# Mutating a minibinder against a Bacillota iron chaperone

The target was an iron chaperone from Bacillota.

Target sequence: MSVVHDFLLDIVDPDNQQKMAALTTYVNEQFPNLVPVIKWNQLMYTDHDTFILGISLAKAHFALAPEAITINLKASDIKAAGYAYTDNIIKIKWNQDIKYDLLNEIISFNIVDKQDATTFFRK

Starting minibinder sequence: DYNKFLYRMIVFMILEIDPKEAETLEELLEVVKKRVTNPEDYEKVKRILKNGDDEEAEKELEKILKKYQ

The predicted pose of the binder on its target:
């Protein structure tokens, strides 16, 4: 069983499970070099042992965690997508559409920006 | 349950804790205690991480932890 499959099995609502399956399928197909791991029931995508994107599940939403600099740089696009966000977390309600072009930009930026990183998280 | 895991990820990111350094909640709290030196702040973070009882605790957690970055 894949790590991503185990993550999806924790989602009780079948519509929410299907939405997260679509998101993770997109990431796996578009960024096949990312390595998914589960830590504390969170799905973390990594590249050369550095953190690229975290996904956390909640009752009304799920959260994307791309590190604070990426949220800061893309704040206008996140706001335009209609997502609530904090300094470290983008919140997407289960009934909101996933803007995959924004997801792609977030992941792509982190992969390139962290290509020389030597620590798991940015300093 | 879900919210407490989100809050742990926020702590890892803000305090820059490598997941290998803290594989249990107890290990995470030990690292947090060393970094969050004000006892009242530590107890607030500990409560948030153990209970996950506030759906909107992300901003409170970020506000506290920003003091120790």
């Amino acid at each position: 069983m894949s790590v991503v499959h185990d993550f999806l099995l924790d989602i009780v609502d079948p519509d929410n499970q299907q939405k997260m399956a679509a998101l993770t399928t997109y990431v796996n197909e578009q960024f096949p070099n990312l390595v998914p791991v589960i830590k504390w029931n969170q799905l973390m995508y990594t590249d050369h042992d550095t953190f690229i994107l975290g996904i956390s599940l909640a009752k009304a939403h799920f959260a994307l965690a791309p590190e604070a600099i990426t949220i800061n740089l893309k704040a206008s696009d996140i706001k335009a997508a209609g997502y609530a966000y904090t300094d470290n977390i983008i919140k997407i309600k289960w009934n909101q559409d996933i803007k995959y072009d924004l997801l792609n930009e977030i992941i792509s930026f982190n992969i390139v920006d962290k290509q020389d990183a030597t620590t798991f998280f940015r300093k | 349950d879900y919210n407490k895991f989100l809050y742990r990820m926020i702590v890892f990111m803000i305090l820059e804790i490598d997941p290998k350094e803290a594989e249990t909640l107890e290990e995470l709290l030990e690292v947090v205690k060393k970094r969050v030196t004000n006892p009242e702040d530590y107890e607030k973070v500990k409560r948030i991480l153990k209970n996950g009882d506030d759906e909107e605790a992300e901003k409170e957690l970020e506000k506290i932890l920003k003091k120790y970055q």

All structures and binding outcomes here came from modelling the complex and assessing its interface, and none was measured.

## Step 1: E58I

The binder's E58, in helix 4, lay against target K91 and formed a salt bridge with it. With E58I, the design was predicted to bind far better. The isoleucine settled against target T86 and I89, and binder E55 also reached T86. Covering this patch with a nonpolar side chain was probably worth more than the ion pair. The mutation was carried forward.

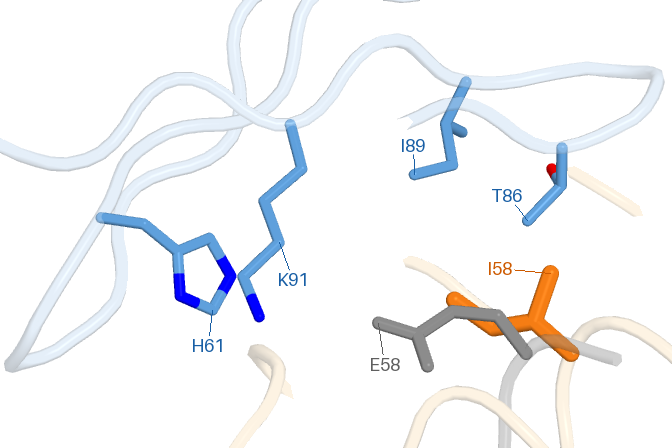
E58I beside target H61, T86, I89 and K91, with the old side chain in gray, the new one in orange and target residues in blue. Dashes in these pictures mark polar contacts in a single prediction; only those that persist from model to model count as bonds in the text.

## Step 2: M9W

M9W enlarged a helix 1 residue that touched target Q42, M44 and F51. Predicted affinity was much lower than for the E58I design. The tryptophan kept those partners and added target F121, while binder E55 left target T86. These contacts did not explain so large a drop, and the mutation was set aside.

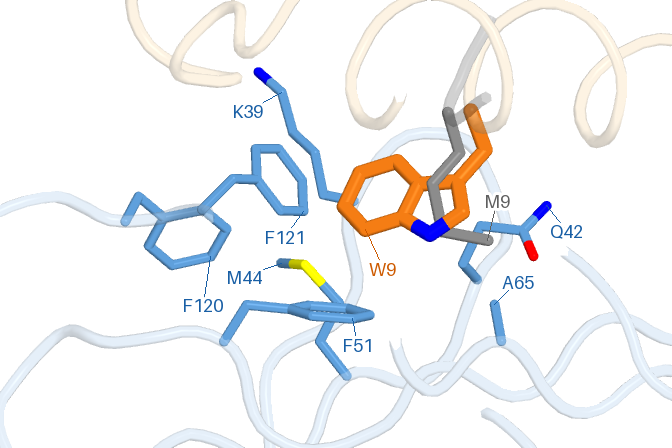
M9W among target K39, Q42, M44, F51, A65, F120 and F121.

## Step 3: Y2D

Y2D changed the binder's N-terminal loop, where the tyrosine rested on target H61 and I89. Computed binding went down sharply. The aspartate touched target A58 instead, and a short, charged side chain probably could not cover the surface that the ring had. E58I alone remained the best design so far.

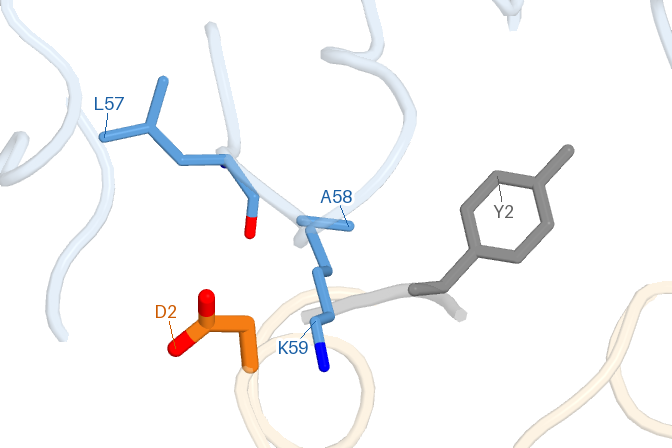
Y2D near target L57, A58 and K59, with the old binder overlaid on the new pose.

## Step 4: F12K/A22I/L25F

Binder F12, in helix 1, contacted target W40 and F121, while binder A22 in the following loop and L25 in helix 2 only grazed W40. F12K/A22I/L25F was a much poorer predicted binder and was dropped. It could not be placed reliably on the target. A charge between aromatic rings, or crowding around W40, might have been responsible, but the mutations were not tested separately.

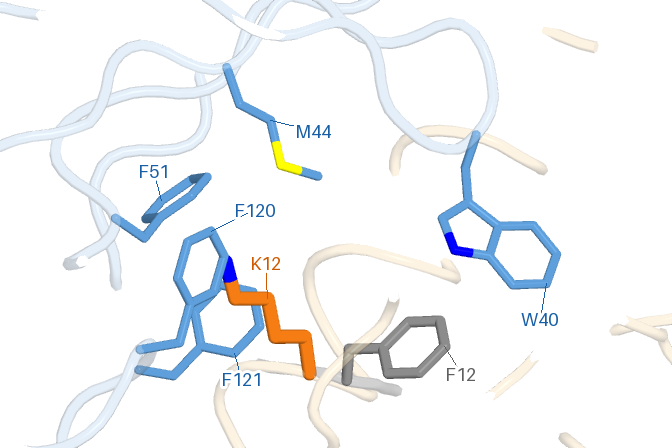
F12K overlaid on the earlier design's pose, with target W40, M44, F51, F120 and F121.

## Step 5: Y7L/M9W/E16G

In binder helix 1, Y7 had no consistent target partner, and M9 touched target Q42, M44 and F51. The binder's loop residue E16 lay against target R122 and K123. Y7L/M9W/E16G was predicted to bind more tightly, and all three mutations joined E58I in the best design so far.

The new W9 spread across target W40, Q42, M44, F51, A65 and F121. Binder L7 still had no steady contact, and G16 only brushed the target's C-terminal residues. Binder M13, D18 and P19 gained contacts with target N88, F120 and M44, respectively. Since M9W alone had done badly, its effect evidently depended on its companions. Glycine may have freed the loop to make room for the ring, though Y7L could also have contributed.

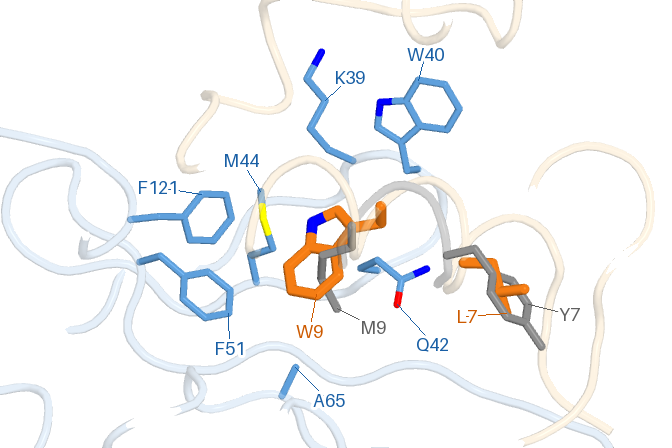
M9W and Y7L with target K39, W40, Q42, M44, F51, A65 and F121.

## Step 6: Y2E/N3L/M13Y

At the binder's N-terminus, Y2 touched target H61, and N3 skimmed target S56 and L57. Binder M13, in helix 1, contacted target F51, A65, E67, N88 and F121. Y2E/N3L/M13Y was predicted to bind far worse than the step 5 design.

Y13 hydrogen-bonded to target Q42 but lacked the E67 and N88 contacts, while binder E2 and L3 hardly reached the target. The new bond apparently could not offset losing the ring at position 2, the flexible methionine, or both.

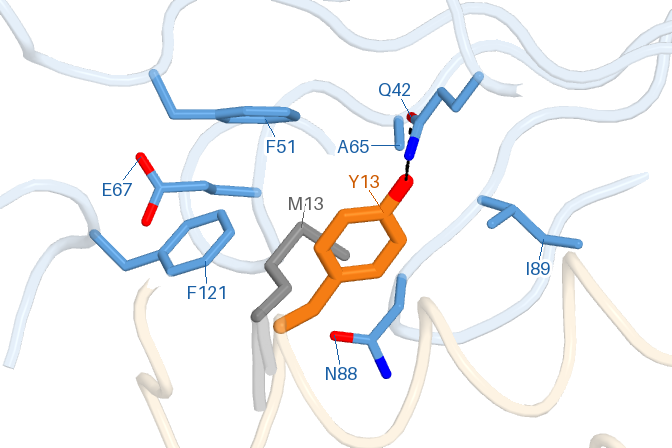
M13Y among target Q42, F51, A65, E67, N88, I89 and F121.

## Step 7: Y2F/W9M/M13K

Y2F/W9M/M13K altered the tyrosine on target H61 and both helix 1 residues that shared target F51, A65 and F121. Predicted affinity fell steeply, and the set was discarded. The binder shifted on the target: its F2 met S56, A63 and I89, its M9 kept F51 and F121, and its K13 kept only F121. Lysine plausibly suited this largely nonpolar patch poorly, although its effect was not isolated.

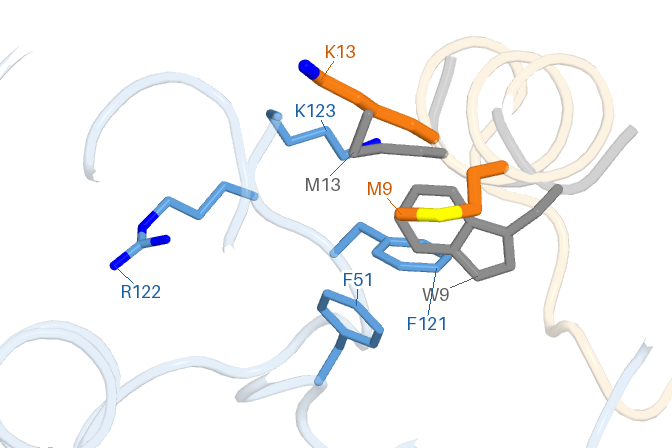
W9M and M13K near target F51, F121, R122 and K123, with the old binder overlaid on the new pose.

## Step 8: E62M

Binder E62, in helix 4, hydrogen-bonded to target T86 and N88 and to the backbone of D87 and N88, despite sitting near D87's negative charge. E62M made a far poorer predicted binder, with no dependable placement on the target, and was not kept. Methionine removed the charge repulsion but could not reproduce the carboxylate's hydrogen bonds, which likely mattered much more.

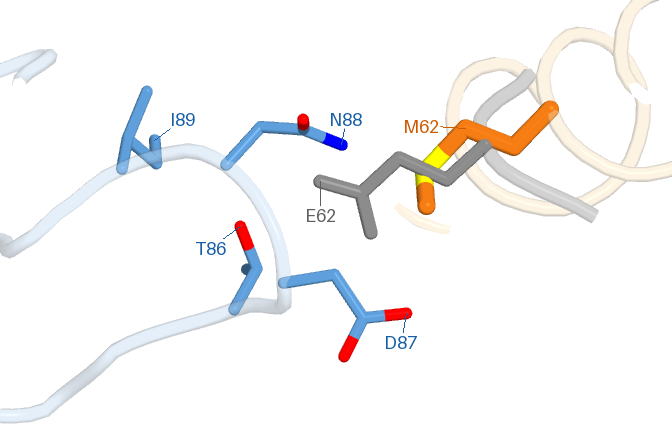
E62M beside target T86, D87, N88 and I89.

## Step 9: N3T/I14Q/D18T

Binder N3 lightly touched target S56 and L57, I14 in helix 1 leaned on target N88, and the loop residue D18 met target F120. With N3T/I14Q/D18T, computed binding went down a long way.

Q14 added a hydrogen bond to N88, T18 stayed on F120, and T3 had no stable partner. Binder Y2, L6 and W9 also traded partners, so altered packing along helix 1 may have outweighed the added polar contact. None of these mutations was retained.

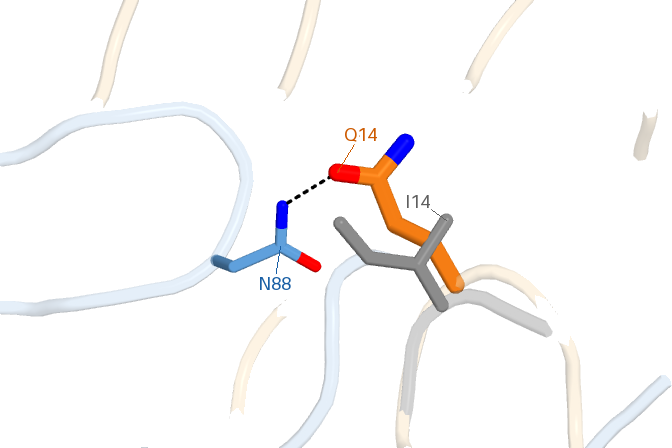
I14Q next to target N88.

## Step 10: K20Y

K20Y replaced a binder loop lysine that only just reached target K39. Predicted affinity was essentially unchanged. The tyrosine lay against K39, and binder P19 gained a backbone hydrogen bond to target W40, but binder D18 lost target F120. Gains and losses may have cancelled, and the step 5 design stayed in place.

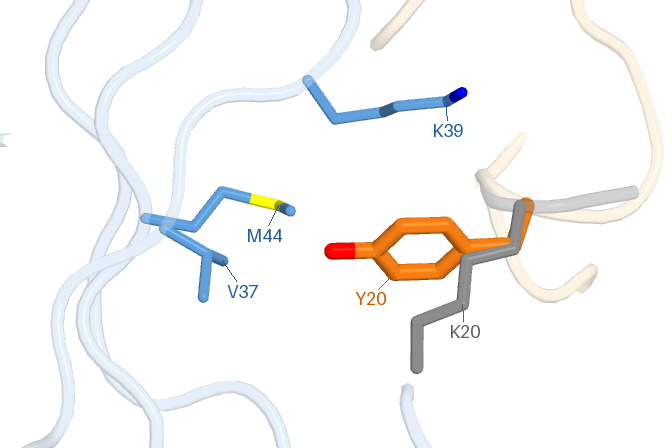
K20Y with target V37, K39 and M44.

## Step 11: I10N

Binder I10, in helix 1, sat against target N88 and I89. The I10N variant was predicted to bind much more weakly, and its position on the target was uncertain. Asparagine is similar in size but polar, so the loss of nonpolar packing against I89 was a likely cause. Isoleucine stayed.

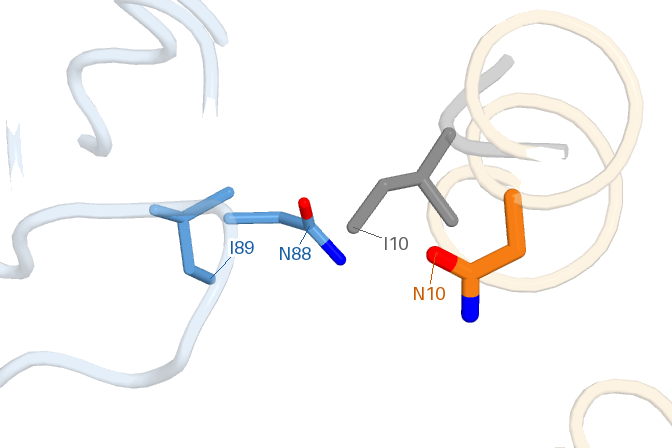
I10N beside target N88 and I89.

## Step 12: P19A

In the loop after binder helix 1, P19 nestled against target M44, F120 and F121. P19A sent computed binding far down and was rejected. The alanine merely grazed target K39, and binder M13 lost target E67 and N88. Proline probably supplied both a nonpolar surface and a backbone constraint that positioned the loop.

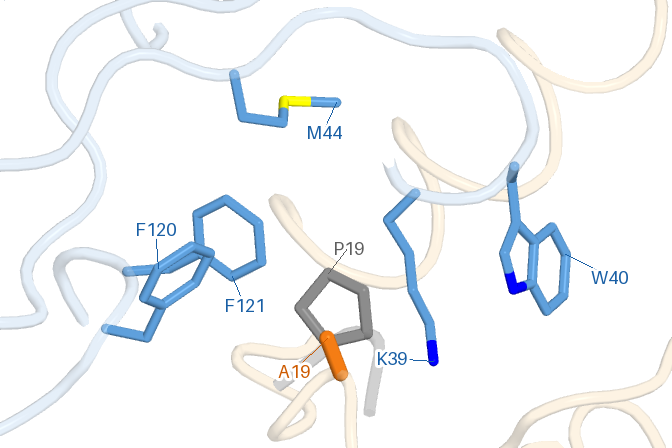
P19A with target K39, W40, M44, F120 and F121.

## Step 13: R8F

Binder R8, in helix 1, lay along target W40. R8F was predicted to bind worse, though the drop was milder than in step 12. Phenylalanine still touched W40, but binder W9 no longer did, and binder M13 and D18 lost target N88 and F120. The rigid ring may have disturbed packing that the flexible arginine allowed. Arginine was kept.

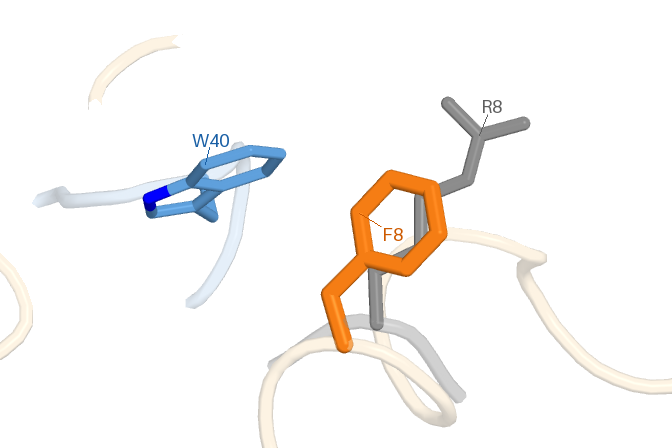
R8F next to target W40.

## Step 14: R8M/G16Y/E55N

Before R8M/G16Y/E55N, binder R8 touched target W40, G16 skirted target F121, R122 and K123, and E55 in helix 4 contacted target T86. The variant's predicted affinity was far lower than that of the best design so far.

M8 kept W40, Y16 lay on R122 and K123, and N55 hydrogen-bonded to target K91, while binder W9 lost target A65. This fitted the idea that W9 benefited from glycine at position 16, without proving it.

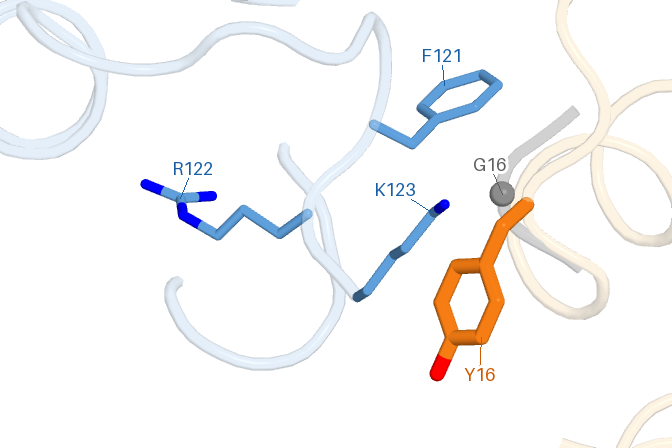
G16Y beside target F121, R122 and K123.

## Step 15: Y2F

Y2F removed only the hydroxyl from the binder loop tyrosine that rested on target H61. The design was predicted to bind far more weakly, so tyrosine stayed. F2 found no lasting contact, and binder L6, W9 and M13 lost target S56, A65 and N88, respectively. The hydroxyl may have helped seat the N-terminus, but no modelled hydrogen bond to the target explained its importance.

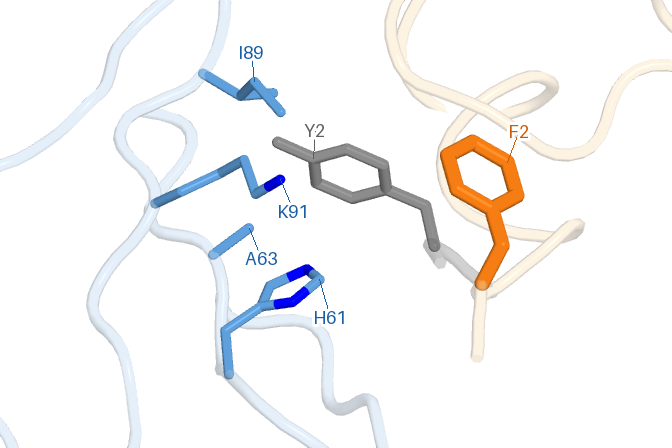
Y2F with target H61, A63, I89 and K91.

## Step 16: F5L/L25H/E62V

Binder F5, in helix 1, touched target W40 and N41, L25 in helix 2 brushed W40, and E62 hydrogen-bonded to the target's T86 to N88 loop. F5L/L25H/E62V was a much poorer predicted binder, gave no trustworthy complex, and was dropped. Given step 8, losing the glutamate could have been enough, although the mutations near W40 may have added to it.

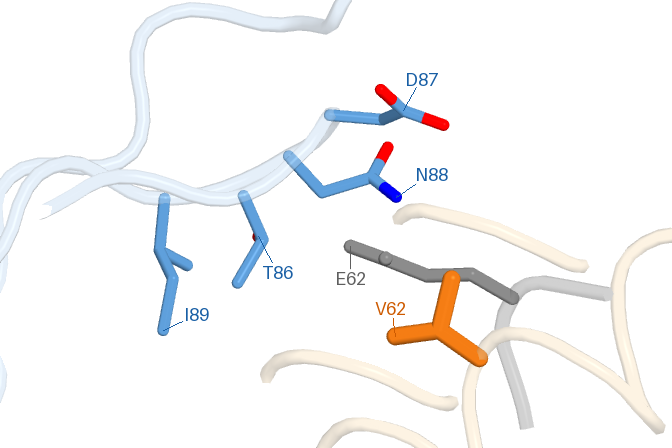
E62V beside target T86, D87, N88 and I89.

## What this target wants from a binder

The best design overall came from step 5 and carried Y7L/M9W/E16G/E58I. It was predicted to bind far better than the starting design, with a confidently modelled interface.

Final sequence: DYNKFLLRWIVFMILGIDPKEAETLEELLEVVKKRVTNPEDYEKVKRILKNGDDEEAIKELEKILKKYQ

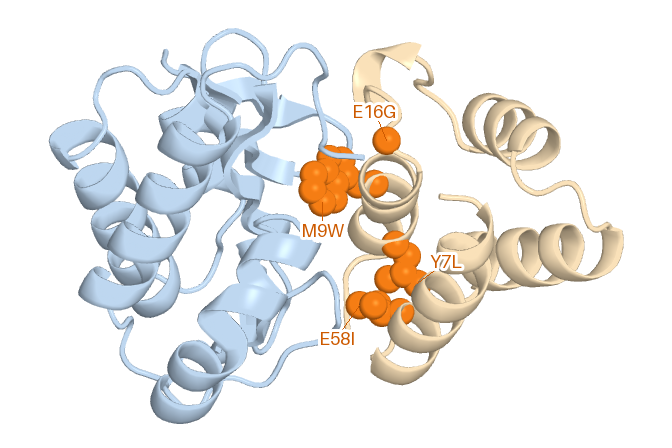
The whole final complex, with the target in pale blue, the binder in pale orange and side chains that differ from the start as orange spheres.

The predictions favored a largely nonpolar face on binder helix 1. Its aromatic F5 and F12 and flexible R8 met target W40, its W9 and M13 covered target F51, A65 and F121, and its I10 sat on target I89. Binder F5, F12 and M13 were only mutated in combinations, so their individual needs remained less certain. Tryptophan at position 9 was favored only alongside Y7L/E16G.

On binder helix 4, the predictions favored isoleucine at 58 against target T86, and glutamate at 62 to hydrogen-bond with the target's T86 to N88 loop. In the binder's loops, they favored tyrosine at 2 and proline at 19, while position 20 tolerated lysine or tyrosine.

They argued against putting polar or charged residues in place of helix 1's nonpolar contacts, making E62 hydrophobic, or replacing Y2 even with phenylalanine. Nor was a new hydrogen bond or salt bridge enough, since several variants gained one and were still predicted to bind far worse.